Changing a helical minibinder against a bacterial oxidoreductase domain

The starting design was a minibinder of 83 residues that lay against its target mainly through its second helix, with a little help from the first. The target was a bacterial oxidoreductase molybdopterin-binding domain-containing protein, possibly just one domain of it. All structures and binding outcomes here are predictions drawn from modeled interfaces, not measurements.

Target sequence: MQQRLEIAGRVVQPRTFDFAALTQLSGQVEDIGHLVPGRQGGGVRLITLLAAVQPEPDAAYLTVESADGSFSASVPLAAVVPSGVVLYRLGADPLPTQLGGPFRFLITDAQTCATGGVDLCANVKFVGRLLVSDAPGRDTRPLRP

Starting design: GEEEEEEMMKMIMKILRIIIKILRIIIRILRELIRKNNSEELADIYQYLLLIYWKLRHALRRVEDEYRRRQRQRQRQEQGENQ

This is the structural model for those sequences.
């Protein structure tokens, strides 16, 4: 199994991150349980990941895709960036499959979910790809209202 | 009344567009500075400004959408069934 996270689209420098590359980023969230009680694992803030790939000025949406391409959620960047986190580890080890690994996207602030029009607690397990775009991307979720 | 609110919305949109334009310039400059000599302080500032930039663009879109909604409603009322 390849454990790589791809970030692409409306960005200057698209990248693929493995575990080692993710650990080198600032913006680490050592224990997600401090932000979301009951959740396990560690990760990196979405804003840190996005800054690393240098989004284009017209970037407005983020599409979070599962590794097998079967699921995607497209959300406004403004709604998810303040509290978005990508979990990728449990302690010093990669995030296990039973916790949604190798990569799991979540939003830590319930108020952001409510105000941003994003389905509450949008959680995407088994993430493989983050796509940045200027318009809504592919969304396989049911109609939101 | 409603005309005064819509004029305020137009003023807010104009101000936001100016601020967003200035932020785009600042963000571009920061990207170049980070490319030449990256530091944690510059990276933190860049991330913070990106967050503000996206929040302001979202706010502008909300005001623009509401303004357009009110214009459509006024046009319908003016073209209504009154004869």
């Amino acid at each position: 199994m390849q454990q790589r996270l791809e970030i692409a689209g409306r960005v200057v420098q698209p990248r693929t991150f493995d575990f080692a590359a993710l650990t080198q980023l600032s913006g680490q969230v050592e224990d997600i349980g401090h932000l979301v009680p009951g959740r396990q694992g560690g990760g990196v803030r979405l804003i840190t990941l996005l800054a690393a790939v240098q989004p284009e000025p017209d970037a407005a949406y983020l599409t979070v895709e599962s590794a097998d391409g079967s699921f995607s959620a497209s959300v406004p960047l403004a709604a998810v960036v303040p509290s978005g986190v990508v979990l990728y580890r449990l302690g010093a080890d990669p995030l296990p499959t039973q916790l949604g690994g190798p990569f799991r996207f979540l939003i830590t602030d319930a108020q952001t979910c409510a105000t941003g029009g994003v389905d509450l607690c949008a959680n995407v397990k088994f993430v493989g790809r983050l796509l940045v775009s200027d318009a809504p991307g592919r969304d396989t979720r049911p109609l939101r209202p | 009344g409603e005309e005064e609110e819509e004029e305020m919305m137009k003023m807010i949109m104009k101000i936001l567009r100016i601020i967003i334009k200035i932020l785009r310039i600042i963000i571009r400059i920061l990207r170049e500075l980070i490319r030449k000599n990256n530091s944690e302080e510059l990276a933190d500032i860049y991330q913070y400004l990106l967050l503000i930039y996206w929040k302001l663009r979202h706010a502008l879109r909300r005001v623009e959408d509401e303004y357009r909604r009110r214009q459509r409603q006024r046009q319908r009322q003016e073209q209504g069934e009154n004869q």

The binder's Tyr46, Gln47 and Leu50 covered a target helix carrying Ile47, Thr48 and Ala51. Binder Trp54 reached from that helix to a nonpolar patch at target Leu77, Ala78 and Val81. Binder Arg31, Tyr53 and Arg57 made hydrogen bonds to the backbone of a target loop running from Gln54 to Ala59. Every change below was made to the binder and judged against the current lead, initially this design.

The first trial, Arg57Gln, left predicted binding about the same. This second-helix arginine had hydrogen bonded to the backbone of target Pro57 and Ala59 and rested against Asp58. Glutamine kept only the bond to Pro57, suggesting that the rest added little. Arginine stayed.

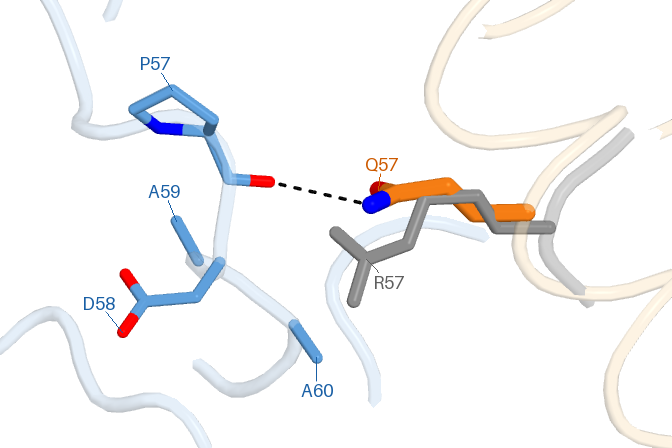
Arg57Gln beside target Pro57, Asp58 and Ala59, with the old side chain gray, the new one orange and target residues blue. Each close-up shows one of several predicted models, with close polar atoms joined by dashes; the text follows the consensus of the predictions, so the two can differ.

With Arg31Met, in the first helix, the design was predicted to bind better. Arginine had touched target Gln54 and bonded to the backbone of Pro55. Methionine gave up that bond but lay against both Gln54 and Pro57, and a flexible nonpolar chain plausibly suits a proline ring. Binder Arg28 also gained a salt bridge to target Glu56, although binder Trp54 lost its bond to the Ala59 backbone. This became the current lead.

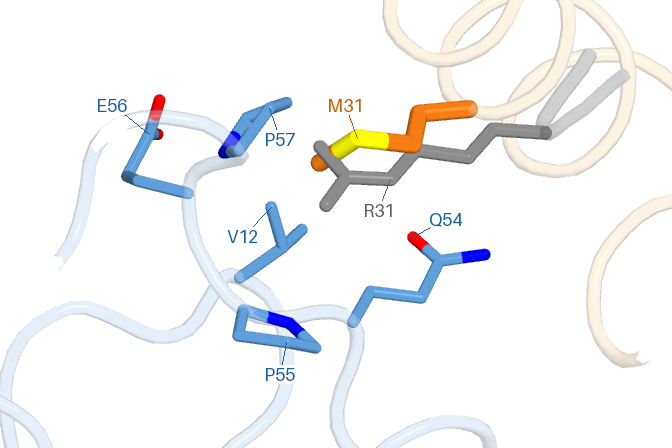
Arg31Met with target Gln54, Pro55, Glu56 and Pro57.

Tyr46Lys made predicted binding much weaker. The second-helix tyrosine had covered target Ala51 and Gln54, and a thin, charged lysine is probably a poor substitute for that broad ring. The variant could not be placed reliably on the target, so its contacts are unknown. Tyrosine was kept.

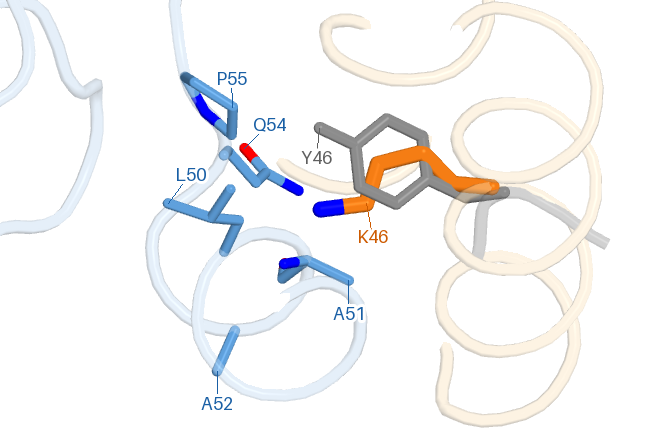
Tyr46Lys laid onto the earlier design's pose, near target Ala51 and Gln54.

Next came Trp54Tyr, and predicted binding was much stronger. In the current lead, tryptophan had touched target Leu77 and Val81, whereas tyrosine also reached Ile47 and Ala78. The smaller ring may have fitted more snugly between the two target helices. Binder Leu51 regained contact with target Pro82, while binder Leu50 and His58 lost some contacts. The change was carried forward.

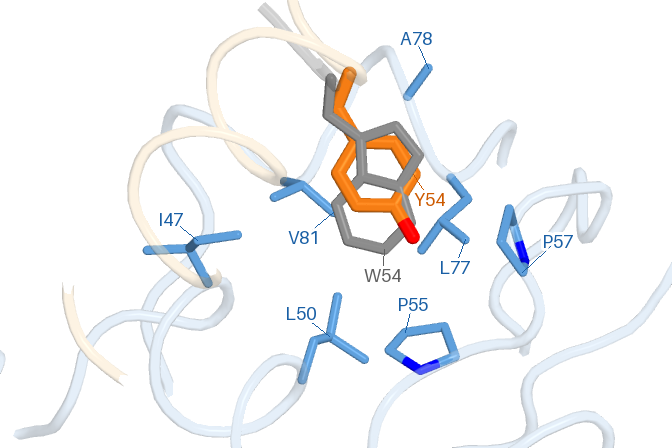
Trp54Tyr among target Ile47, Leu77, Ala78 and Val81.

The Leu42Ala variant was predicted to bind worse. Neither side chain at this second-helix position made lasting contact with the target, yet binder Arg24 and Arg28 lost their salt bridges to target Asp58. Leucine may help hold the binder's helices in position, but its own contacts do not explain the result. It was retained.

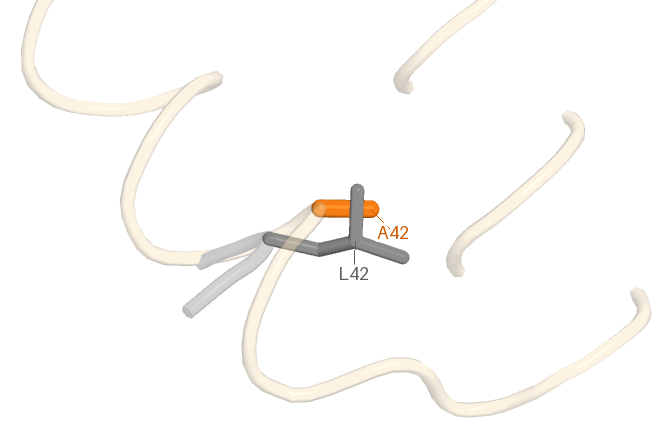
Leu42Ala, with no target residue close enough to be drawn.

Tyr53Phe gave weaker predicted binding. Phenylalanine still rested on target Pro57 but lacked the hydroxyl that had bonded to its backbone. Binder Arg28 also lost its salt bridge to target Asp58, while binder Leu50 gained contact with target Pro55. The contacts do not settle which difference, if any, was responsible. Tyrosine stayed.

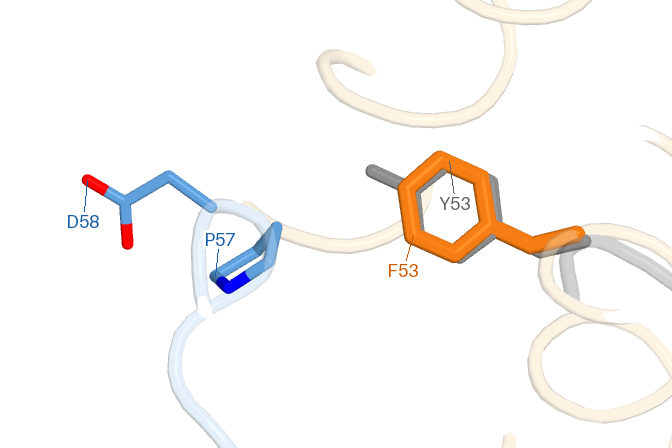
Tyr53Phe beside target Pro57 and Asp58.

The next trial combined Arg24Lys, Gln47Glu, His58Leu and Arg61Met, and predicted binding was stronger. Lys24, in the first helix, kept the salt bridge to target Asp58, and Glu47 kept the hydrogen bond to target Thr48. Further along the second helix, Leu58 added target Thr115 to histidine's contacts with Ala78 and Ala79. Met61 also met Thr115, where arginine had by then only grazed Ala79. Binder Arg62 gained a salt bridge to target Asp109, and binder Leu50 settled against target Ala51 and Pro55. Wider nonpolar contact may have helped, though no single change can take the credit. All four entered the current lead.

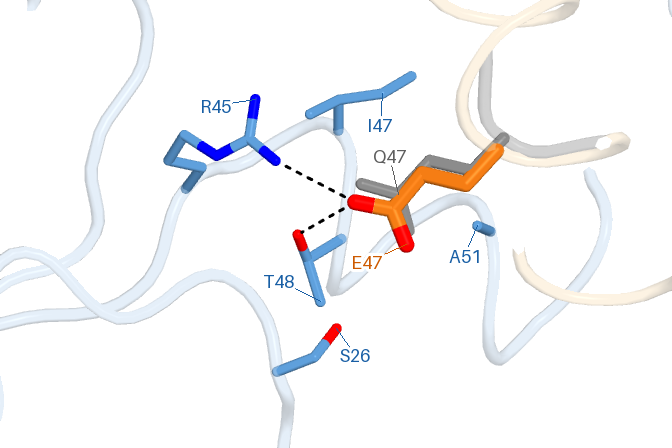
Gln47Glu near target Arg45, Ile47, Thr48 and Ala51.

Arg57Lys made no real difference to predicted binding. Like glutamine earlier, lysine held the backbone of target Pro57 and let go of Ala59, again suggesting that the Ala59 bond was dispensable. The change was not kept.

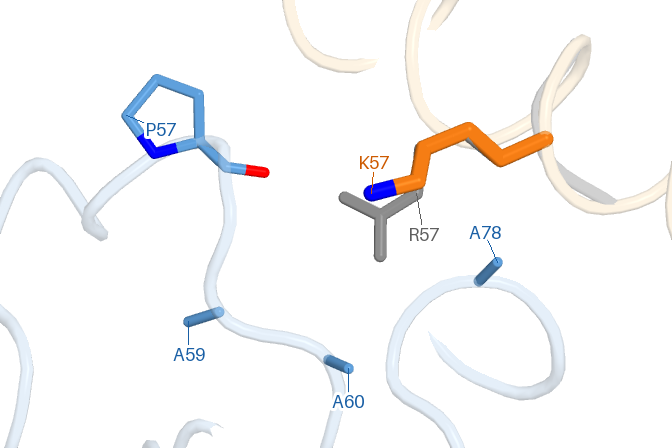
Arg57Lys with target Pro57, Ala59 and Ala60.

After Arg62His, the design was predicted to bind about as well as before. Arginine had formed a salt bridge with target Asp109, touched Gln111 and hydrogen bonded to Thr112, while histidine simply leaned on Thr115. Polar contacts at the edge of an interface compete with water, which may be why these counted for little. The current lead stood.

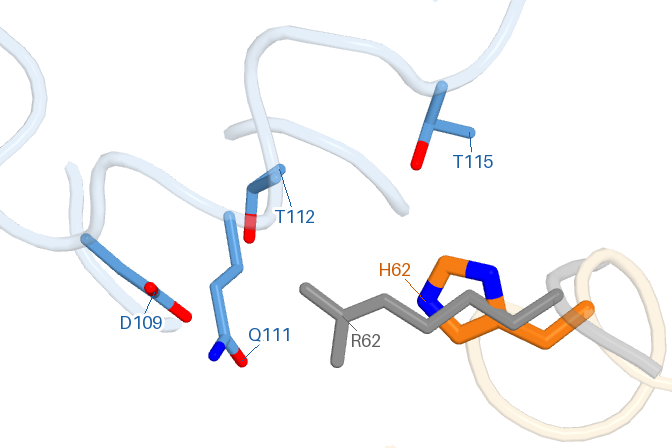
Arg62His near target Asp109, Gln111, Thr112 and Thr115.

Together, Arg28Gly, Leu51Arg, Tyr54Ile and Lys55His left predicted binding far weaker. Gly28 lost arginine's hold on target Glu56, Pro57 and Asp58, and Ile54 no longer reached target Ile47. Arg51 placed a charge against that same nonpolar Ile47, while His55 touched target Pro82 as lysine had. A poorer fit around Ile47 is one possible cause, and glycine can also loosen a helix. The set was dropped.

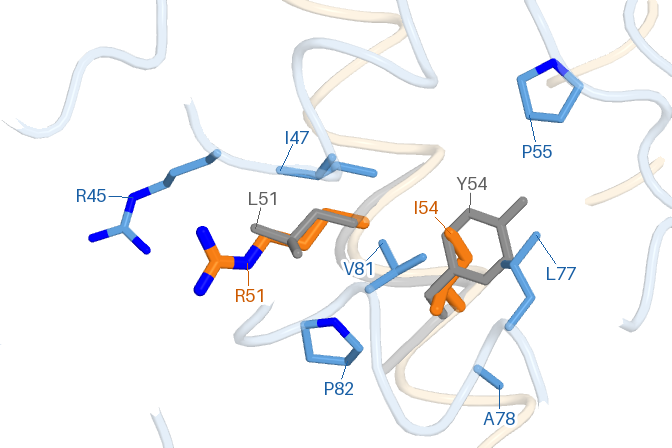
Tyr54Ile and Leu51Arg with target Ile47, Leu77, Val81 and Pro82.

Predicted binding was essentially unchanged by Tyr53His. Histidine only brushed target Pro57 and made no bond to its backbone, so the missing bond alone cannot account for the earlier phenylalanine result. A ring with a polar group may suit this spot, though the contacts do not show why. Tyrosine remained.

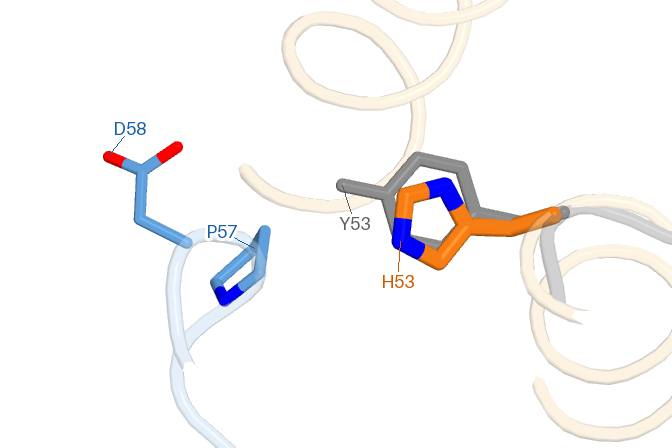
Tyr53His beside target Pro57 and Asp58.

A variant carrying Arg28His, Glu47Leu, Tyr53Val and Met61Ser was predicted to bind much worse. The original side chains had engaged the target at the Glu56 to Asp58 stretch, Thr48, Pro57 and Thr115, respectively. Disturbing such widely spaced contacts at once may have been too much, but no trustworthy pose emerged to show what happened. None was adopted.

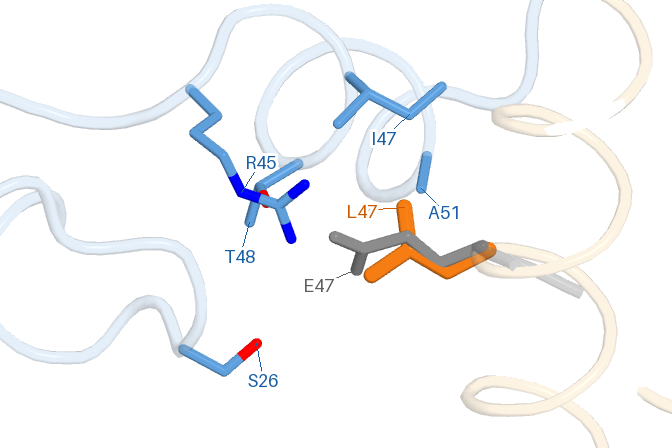
Glu47Leu laid onto the earlier design's pose, near target Ile47, Thr48 and Ala51.

Arg28Tyr, Leu51Val, Met61Leu and Arg62Asn together weakened predicted binding. Tyr28 replaced the salt bridges with a hydrogen bond to target Glu56, and Val51 still touched target Ile47. Leu61 left target Thr115 and only skimmed Pro76 and Ala78, while Asn62 fell out of contact. A looser grip at this end of the second helix may have contributed. The current lead was unchanged.

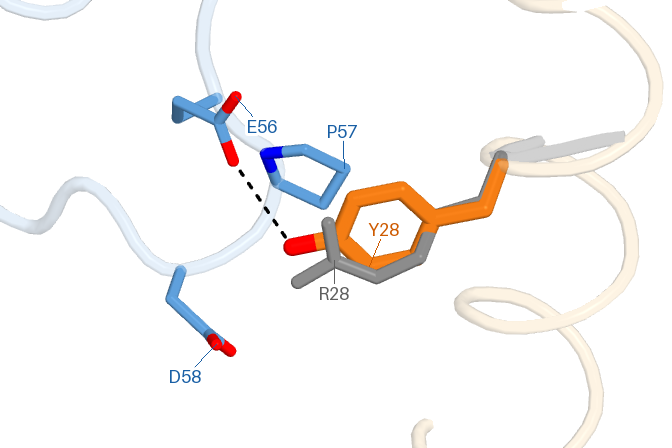
Arg28Tyr with target Glu56, Pro57 and Asp58.

Predicted binding was much weaker with Leu50Met, Leu51Ile, Tyr53Arg and Arg62Val. Binder Leu50 had touched target Ile47, Ala51 and Pro55, with binder Leu51 also on Ile47 and Tyr53 on Pro57. Reshaping these central side chains seems a likelier cause than losing Arg62, which had already proved replaceable. The binding arrangement was too uncertain to check this, and the variant was set aside.

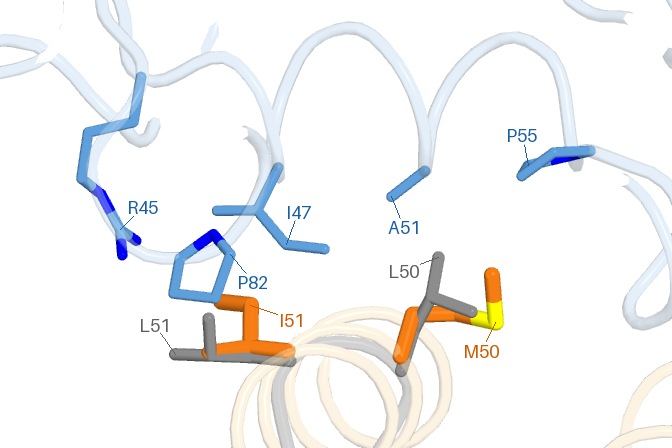
Leu51Ile and Leu50Met laid onto the earlier design's pose, near target Ile47, Ala51 and Pro55.

The combination of Lys24Leu, Arg28Met, Glu47Lys and Leu51Pro was predicted to bind far worse. Leu24 and Met28 stayed on target Pro57 but could form no salt bridges. Lys47 lost the bond to target Thr48 and hardly reached Ala51. Pro51 still touched target Ile47, but proline breaks a helix's backbone hydrogen bonding and may have distorted the binding face. Consistent with that, binder Leu50 and Tyr53 each lost a contact with the target loop. The changes were discarded.

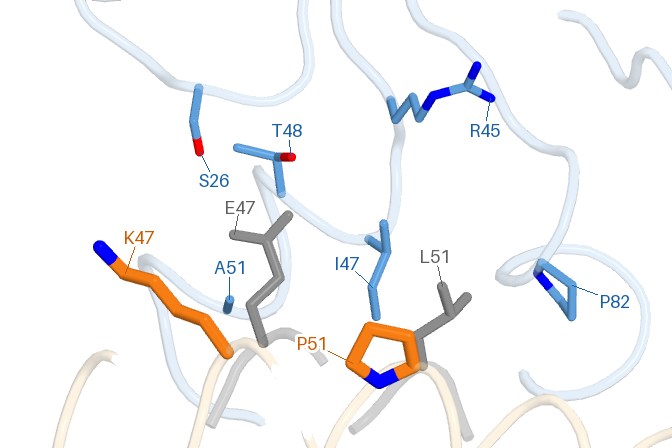
Glu47Lys and Leu51Pro with target Ile47, Thr48, Ala51 and Pro82.

On its own, Arg28Leu left predicted binding about level. Leucine kept the contact with target Pro57 and gave up the salt bridges to Glu56 and Asp58. Those bridges therefore seem optional, and their loss is unlikely to explain the earlier combinations by itself. Arginine stayed.

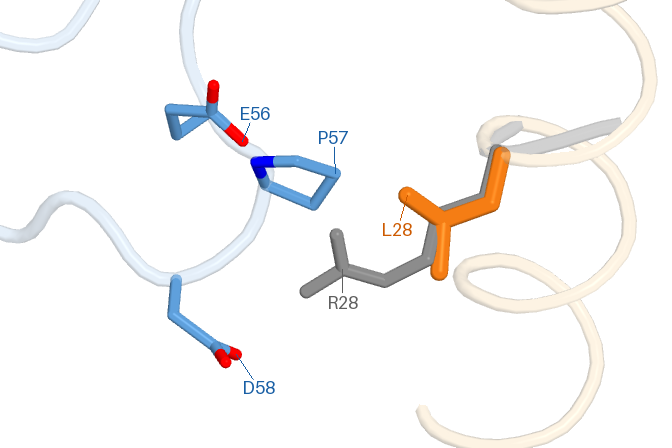
Arg28Leu beside target Glu56, Pro57 and Asp58.

Lys24Met, Arg28Glu, Leu50Gln and Tyr54Glu produced much weaker predicted binding. Polar side chains replaced the leucine and tyrosine that had covered target Ile47 and its nonpolar neighbors, and burying a glutamate there would probably be costly. Glu28 may also have been repelled by target Glu56 and Asp58. These remain inferences, since no dependable complex was modeled, and the set was not kept.

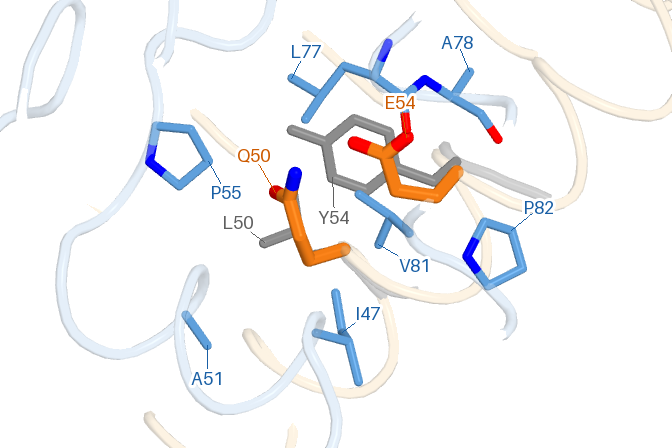
Tyr54Glu and Leu50Gln laid onto the earlier design's pose, among target Ile47, Ala51, Leu77 and Val81.

With Arg28Lys, Glu47His, Leu51Met and Met61Asp, the design was predicted to bind worse. Lys28 kept only its contact with target Pro57. His47 newly touched target Ile47 but lost the bond to Thr48, and Met51 extended to target Pro82. Asp61 left target Thr115 and scarcely met Ala78. The added contacts apparently did not offset the losses, and the current lead held.

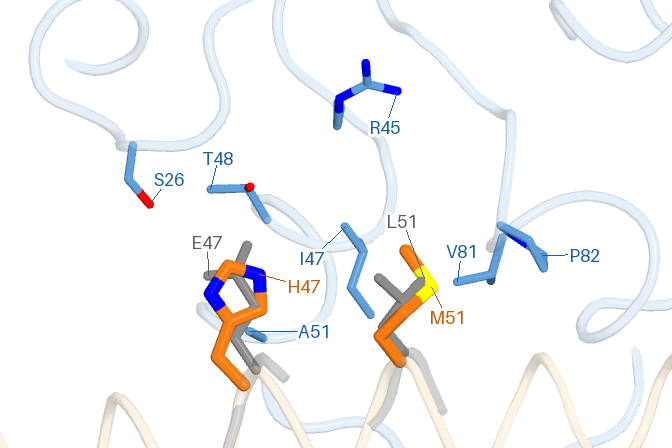
Glu47His and Leu51Met with target Ile47, Thr48, Ala51 and Pro82.

Met9Ala, Glu40Gln, Glu41Ala and Arg62Ile left predicted binding roughly where it was. The first three positions were out of steady contact with the target both before and after. Ile62, like histidine earlier, exchanged arginine's polar contacts for a touch on target Thr115, again pointing to a tolerant position. These changes were not carried forward.

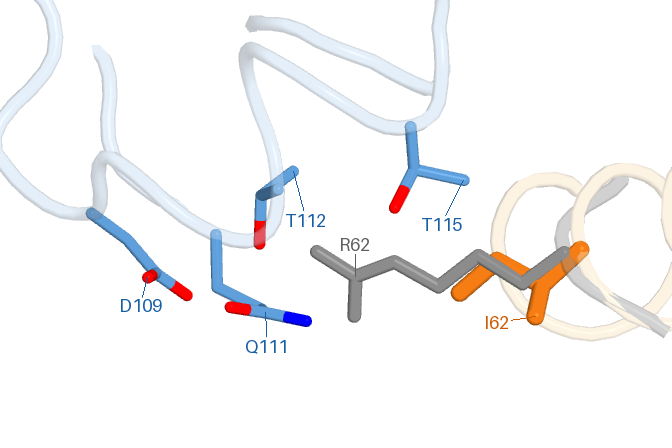
Arg62Ile near target Asp109, Gln111, Thr112 and Thr115.

The best design overall thus carried Arg24Lys, Arg31Met, Gln47Glu, Trp54Tyr, His58Leu and Arg61Met. It was predicted to bind much better than the starting design, and its interface was modeled with confidence.

Final design: GEEEEEEMMKMIMKILRIIIKILKIIIRILMELIRKNNSEELADIYEYLLLIYYKLRLALMRVEDEYRRRQRQRQRQEQGENQ

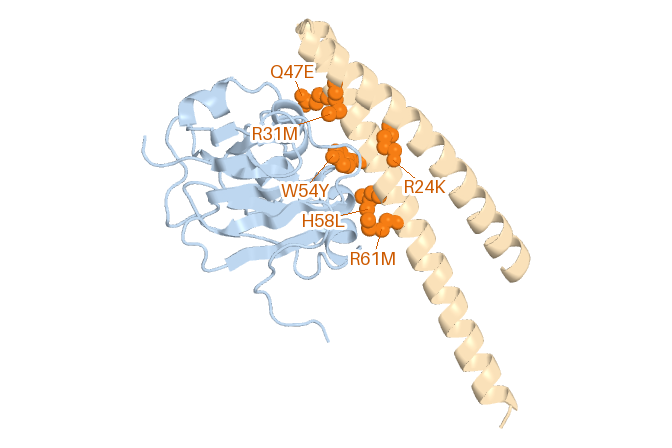
The whole final complex, with the target pale blue, the binder pale orange and side chains that differ from the start as orange spheres.

For this target, the predictions favored a well-fitted, largely nonpolar helical face. The clearest preferences were binder Tyr54, rather than tryptophan, between target Ile47 and the Leu77 to Pro82 patch, binder Tyr46 over target Ala51 and Gln54, and binder Met31 against target Pro57. Binder position 53 did best with tyrosine or histidine, and Leu42 was worth keeping despite lying outside the interface. Evidence from combined changes alone also supported leucines at binder positions 50 and 51, a hydrogen bond from position 47 to target Thr48, and nonpolar Leu58 and Met61 reaching target Thr115.

Binder positions 28, 57 and 62 could each give up charged or polar contacts at little predicted cost. The predictions argued against lysine at binder position 46 and phenylalanine at 53 and, less directly, against charges on the nonpolar patch, short polar side chains at 61, and proline or glycine within the helices.